Side-chain changes in a minibinder against the ferredoxin reductase component of 3-ketosteroid-9-alpha-monooxygenase

The binder covered a surface of loops, strand edges and a short helix, where small and hydrophobic residues lay among acidic ones. That surface belonged to the ferredoxin reductase component of an actinomycete 3-ketosteroid-9-alpha-monooxygenase, possibly just one domain of it. All structures and effects here were computed by modelling, and none was measured.

Target sequence: MVVQLDGETHTVSWPRHAKLLDVLLDRGLDAPFSCREGHCGACACTLRRGKVNMEVNDVLEQQDLDEGLILACQSRPETDSVEVTYDE

Starting binder, 92 residues: GNPFAEILADVKKYRNSKPARFFLWRLVGLLLRKREGVSEEELLRQGKRHARFIRKRMPARKWRELFEFVRGKHRKQFSESFWEEVRREVYQ

Here is the predicted structure of the unmutated complex.
Amino acid sequence: MVVQLDGETHTVSWPRHAKLLDVLLDRGLDAPFSCREGHCGACACTLRRGKVNMEVNDVLEQQDLDEGLILACQSRPETDSVEVTYDE
Amino acid sequence: GNPFAEILADVKKYRNSKPARFFLWRLVGLLLRKREGVSEEELLRQGKRHARFIRKRMPARKWRELFEFVRGKHRKQFSESFWEEVRREVYQ
Repeated sequence: MVVQLDGETHTVSWPRHAKLLDVLLDRGLDAPFSCREGHCGACACTLRRGKVNMEVNDVLEQQDLDEGLILACQSRPETDSVEVTYDE
Repeated sequence: GNPFAEILADVKKYRNSKPARFFLWRLVGLLLRKREGVSEEELLRQGKRHARFIRKRMPARKWRELFEFVRGKHRKQFSESFWEEVRREVYQ
């Protein structure tokens, strides 16, 4: 997968069972987060390519989802190719 | 009241501004981290980082309006030092 964070682009491995936030933090990236439970929105980022499945979403509304927003703390990949950005 | 719910409700006022929604969500996150005991220094670092993000994606006038609205409504939730350091990113 590809992630854009703080103006930099990173390529990281994202296994089907892993939450995006965990992958990013384990790689040492300074990804924003707080609750890790799907309630606060701090981990929100934009999905540019691919599909994800969110376990819990108590904060993003349909308009947010239509704009491609996802919760990194709750997202697992549904496709082999995924690209996200925190910068847009 | 519940300050988390109040800030999350403010997101609805900014449906047409993706940067504003990100700032508000991240502000809720900082408040939660503050309650978890995260240092004032780390809260300041993250607050300034988020303000720089907004400054790059929003006209200066709109960002100042958003900042003053948020500070005015949620002033008690963070230190005056936090608000002043974030303000410096707004009014450079």

Each variant was compared with the parent sequence, meaning the best design up to that point. Changes were always made in the binder.

The first variant put valine in place of Trp25 and serine in place of Arg45. Trp25, on helix 2, had rested against the target's Gly41, Ala44, Val59, Leu60, Asp64 and Leu69, while Arg45, on helix 3, paired with the target's Asp30. It ranked far worse and could not be placed reliably on the target. Losing a broad aromatic surface and a salt bridge together was the likely cause.

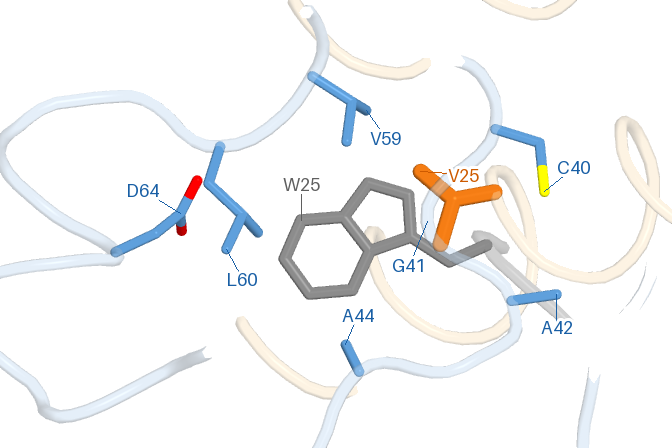
Valine (orange) in place of Trp25 (gray), with target residues including Gly41, Val59 and Leu60 in blue. Throughout, dashed lines are the polar contacts of just the one model drawn; the text counts only contacts that most of the models share.

Next came asparagine in place of Leu8, threonine in place of Arg15, glycine in place of Phe22 and histidine in place of Arg33. On the target, Leu8 had grazed His39, Cys40 and Val59, Arg15 had bonded to Glu61 and Gln63, Phe22 had covered Ala44, Cys45 and Leu69, and Arg33 had touched Ser34. The predicted effect was strongly negative. Thr15 and His33 retained contacts, but the Glu61 pairing of Arg15 vanished, and Asn8 and Gly22 held nothing. Glycine may also have loosened helix 2.

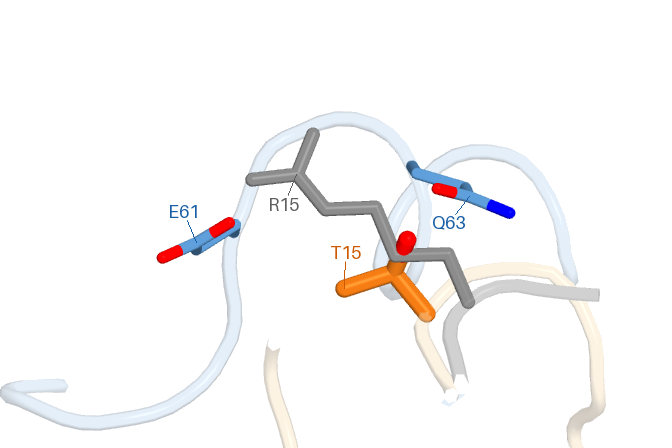
Threonine in place of Arg15, with the target's Glu61 and Gln63.

The third variant had isoleucine in place of Arg15, phenylalanine in place of both Trp25 and Leu32, and serine in place of Gly29. Gly29 had made a backbone hydrogen bond to the target's Ser34, and Leu32 had touched Ser34 and Cys40. It was predicted to bind much more weakly. The binder shifted, Ile15 and Phe32 lost touch, and salt bridges to the target's Asp6 and Asp30 from Arg49 and Arg45, respectively, broke. Added bulk at 29 and 32 may have displaced the helix.

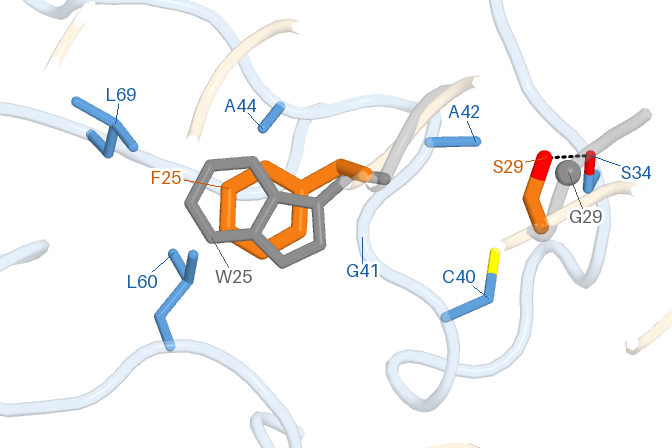
Phenylalanine in place of Trp25 and serine in place of Gly29, with the target's Ser34, Cys40 and Leu60.

Valine in place of Leu31 was then combined with arginine in place of Trp63, on helix 4. Neither original residue had a lasting target contact. This variant ranked better and became the parent sequence. The new residues also stayed clear, but the binder's Arg26 gained a bond to the target's Tyr86 backbone, and Arg57 a salt bridge to Asp87. Any benefit seemed indirect.

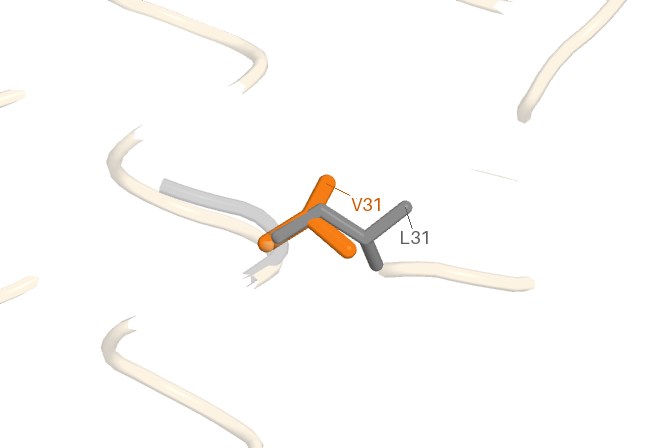
Valine in place of Leu31, with no target residue near enough to draw.

The following variant carried phenylalanine in place of Leu8, histidine in place of Lys12, valine in place of Arg26 and glutamate in place of Arg57. Their respective target partners had been Cys40, Glu61, Pro32 with Tyr86, and Asp87. The combination was predicted to be very damaging, and no dependable binding position emerged. Stripping positive charge and introducing an acid plausibly suited this acidic surface poorly.

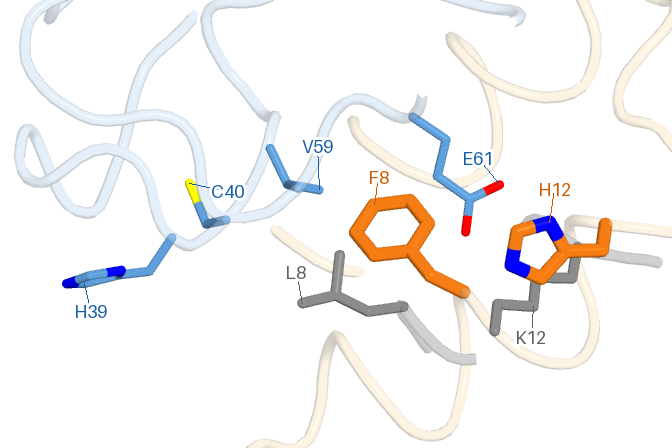
Phenylalanine in place of Leu8 and histidine in place of Lys12, overlaid on the earlier pose near the target's Cys40 and Glu61.

Another put leucine in place of Phe22, asparagine in place of Gln46, phenylalanine in place of His50 and lysine in place of Arg57. Phe22 had by now also reached the target's Glu88, Gln46 had hydrogen-bonded to Asp30, His50 had brushed Pro32, and Arg57 had paired with Asp87. It was predicted to bind more tightly, and all four changes were carried forward. Leu22 kept the target's Ala44 and Leu69, Asn46 only skimmed Asp30, and Lys57 bonded to the Asp87 backbone. Phe50 settled against the target's Pro32, a favorable ring pairing that may have helped, though no change was isolated.

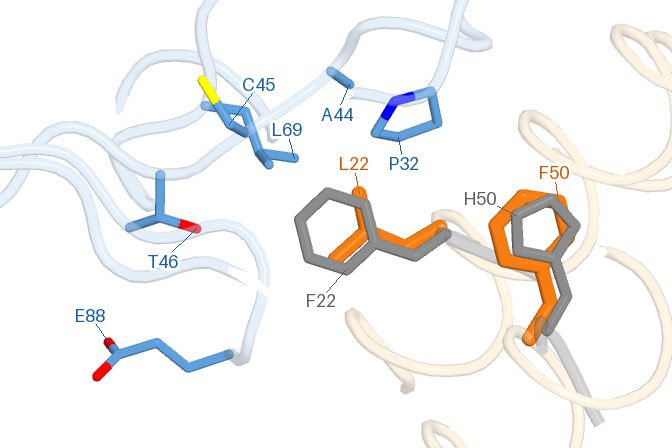
Leucine in place of Phe22 and phenylalanine in place of His50, with the target's Pro32, Ala44 and Leu69.

Isoleucine in place of Leu32 altered the contact with the target's Ser34 and Cys40. It was predicted to be tolerated, without gain, so leucine stayed. The same contacts remained, suggesting that either isomer fitted.

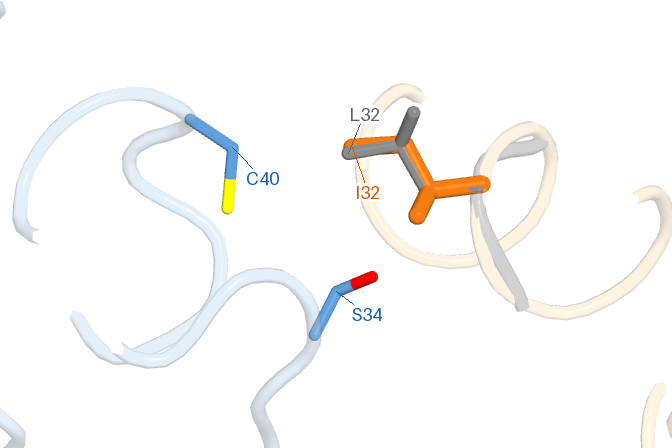
Isoleucine in place of Leu32, beside the target's Ser34 and Cys40.

Isoleucine in place of Leu22 came next, at the contact with the target's Ala44 and Leu69. The ranking was essentially unchanged, and the parent sequence stood. Ile22 touched only Leu69, so its Ala44 contact appeared dispensable.

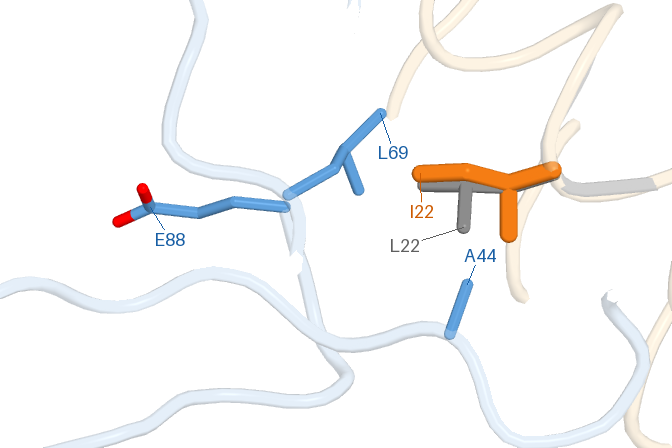
Isoleucine in place of Leu22, near the target's Ala44 and Leu69.

Glutamine in place of Arg21 changed a helix 2 residue that formed salt bridges with the target's Asp64 and Glu67. Predicted binding was weaker. Gln21 managed only a hydrogen bond to Asp64, so the positive charge probably mattered.

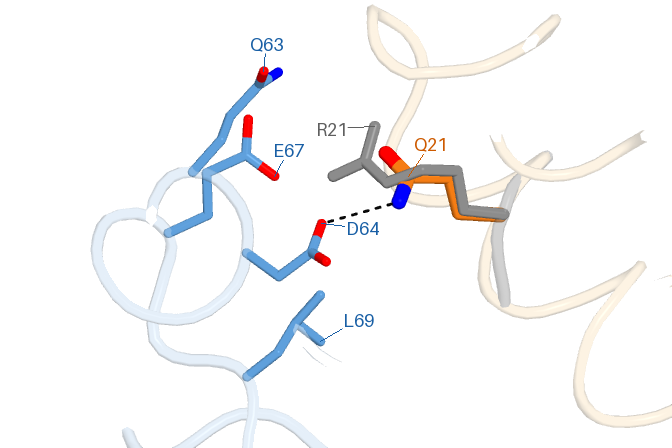
Glutamine in place of Arg21, facing the target's Asp64 and Glu67.

Aspartate in place of Asn46 affected a side chain at the fringe of the target's Asp30. The predicted effect was neutral, and the change was not kept. Like charges now sat close together, perhaps cushioned by the binder's nearby Arg45 and Arg49.

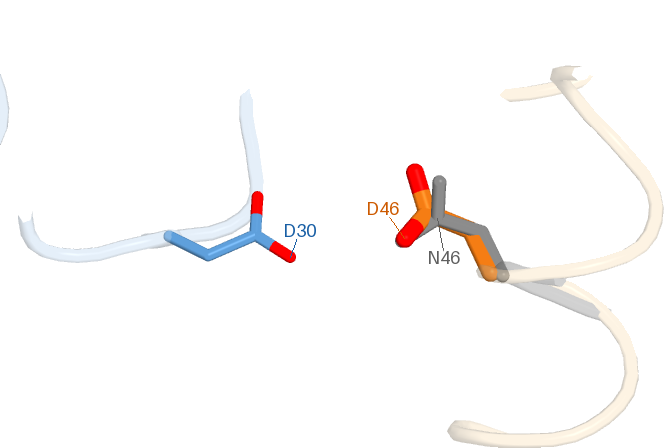
Aspartate in place of Asn46, near the target's Asp30.

Then came phenylalanine in place of Arg15, lysine in place of Arg26, histidine in place of Arg33 and leucine in place of Phe50. These had contacted, respectively, the target's Gln63, Tyr86, Phe33 with Ser34, and Pro32. The variant ranked much worse. Lys26 moved to the target's Ala42 and Ala44 backbone and His33 stayed engaged, but Phe15 and Leu50 lost contact, which may explain the drop.

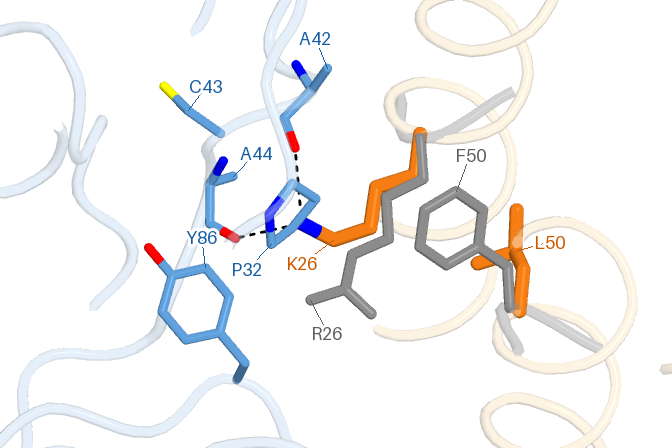
Lysine in place of Arg26 and leucine in place of Phe50, with the target's Pro32, Ala42 and Tyr86.

Phenylalanine in place of Trp25 was then tried alone, on the broad patch around the target's Val59. It was predicted to be tolerated, and tryptophan stayed. Phe25 still covered the target's Gly41, Val59 and Leu60, so a smaller ring seemed sufficient. This change alone was therefore unlikely to explain the third variant.

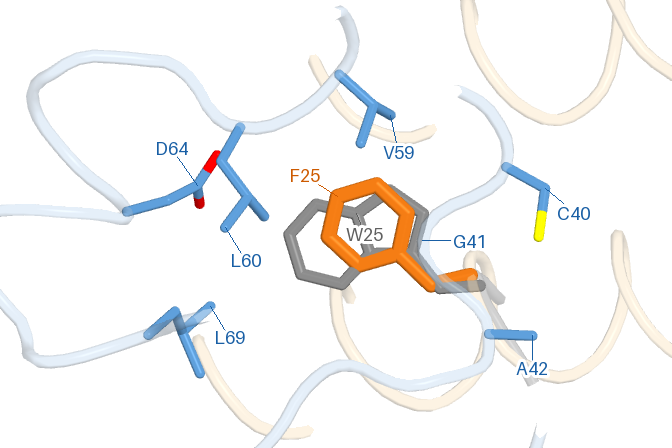
Phenylalanine in place of Trp25, against the target's Gly41, Val59 and Leu60.

Phenylalanine in place of Val28 enlarged a helix 2 residue touching the target's Cys40. Predicted to be advantageous, it entered the parent sequence. Phe28 kept that partner, and the binder's Phe4 gained the target's His39. The ring probably covered the cysteine more fully.

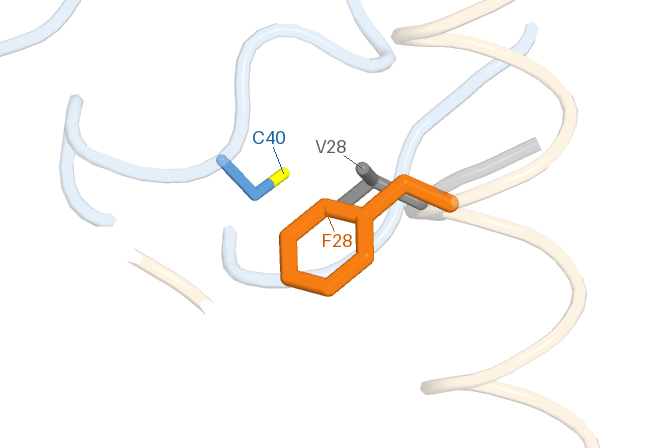
Phenylalanine in place of Val28, beside the target's Cys40.

Alanine in place of Phe28 then shrank the same contact. It ranked worse. Ala28 no longer reached the target's Cys40 and Phe4 lost His39, consistent with a need for hydrophobic bulk.

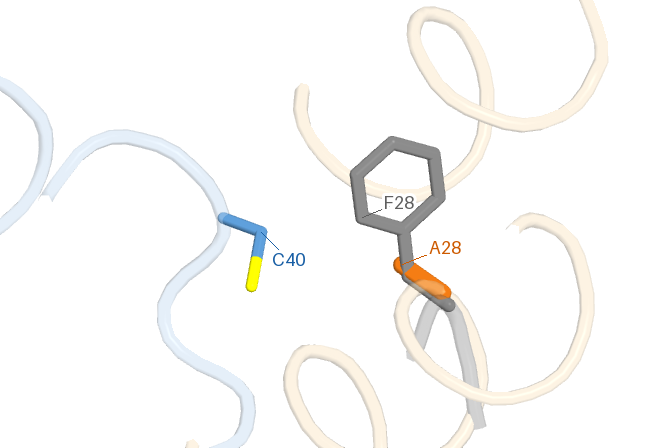
Alanine in place of Phe28, near the target's Cys40.

A further variant had phenylalanine in place of Arg21, histidine in place of Arg26, threonine in place of Phe28 and asparagine in place of Phe50. Their target partners had been Asp64 with Glu67, the Ala44 and Tyr86 backbone, Cys40, and Pro32. The predicted effect was heavily negative. Phe21 and His26 still touched the target, but the salt bridges from position 21 were gone, and Thr28 and Asn50 made no lasting contact. Several losses probably added up.

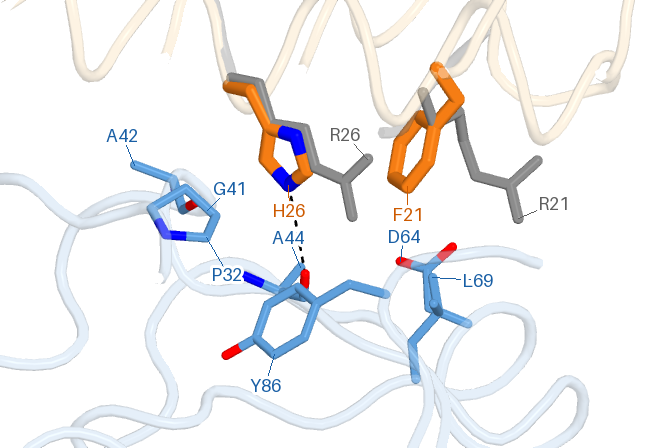
Histidine in place of Arg26 and phenylalanine in place of Arg21, with the target's Ala42, Asp64 and Leu69.

Asparagine in place of Lys18 shortened a helix 2 residue that touched the target's Thr46 and Leu69 and hydrogen-bonded to Thr46 and the Glu67 and Glu88 backbone. It was predicted to bind more weakly. Asn18 merely brushed Glu67 and Glu88, apparently lacking the reach of lysine.

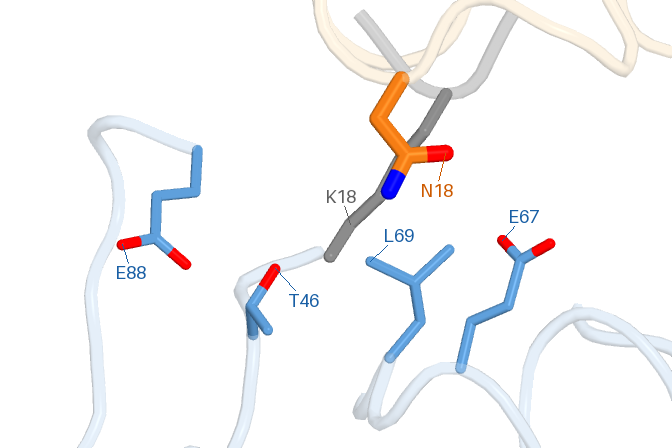
Asparagine in place of Lys18, with the target's Thr46, Glu67 and Glu88.

The best design overall was the variant that introduced Phe28, which also carried Leu22, Val31, Asn46, Phe50, Lys57 and Arg63. It ranked far better than the start, with a confidently predicted interface.

Final binder: GNPFAEILADVKKYRNSKPARLFLWRLFGLVLRKREGVSEEELLRNGKRFARFIRKKMPARKRRELFEFVRGKHRKQFSESFWEEVRREVYQ

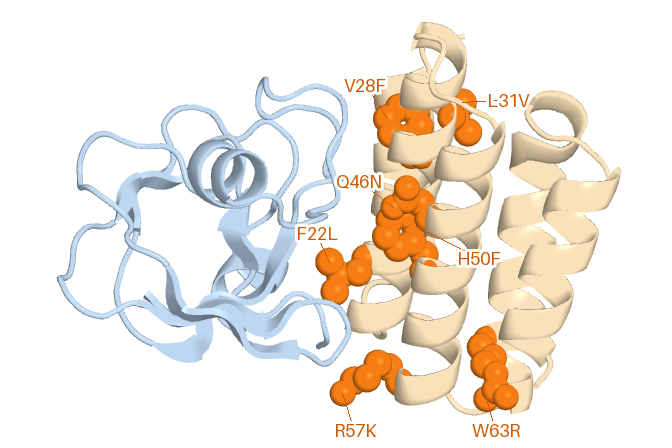
The final complex, with the target pale blue, the binder pale orange and side chains differing from the start as orange spheres.

The predictions favored a hydrophobic face on helix 2, bordered by positive charge. That meant phenylalanine at 28 over the target's Cys40, tryptophan or phenylalanine at 25 over Val59 and Leu60, and leucine or isoleucine at 22 and 32. Lys18 and Arg21 suited the edge around the target's Glu67, and shorter neutral replacements ranked worse. With less certainty, because they were changed only in combinations or not at all, the models supported Phe50 against the target's Pro32, Arg45 and Arg49 toward Asp30, and Arg15 and Arg26 as hydrogen-bonding partners. They argued against small residues at 28, probably also at 22 and 25, and against removing several basic residues at once.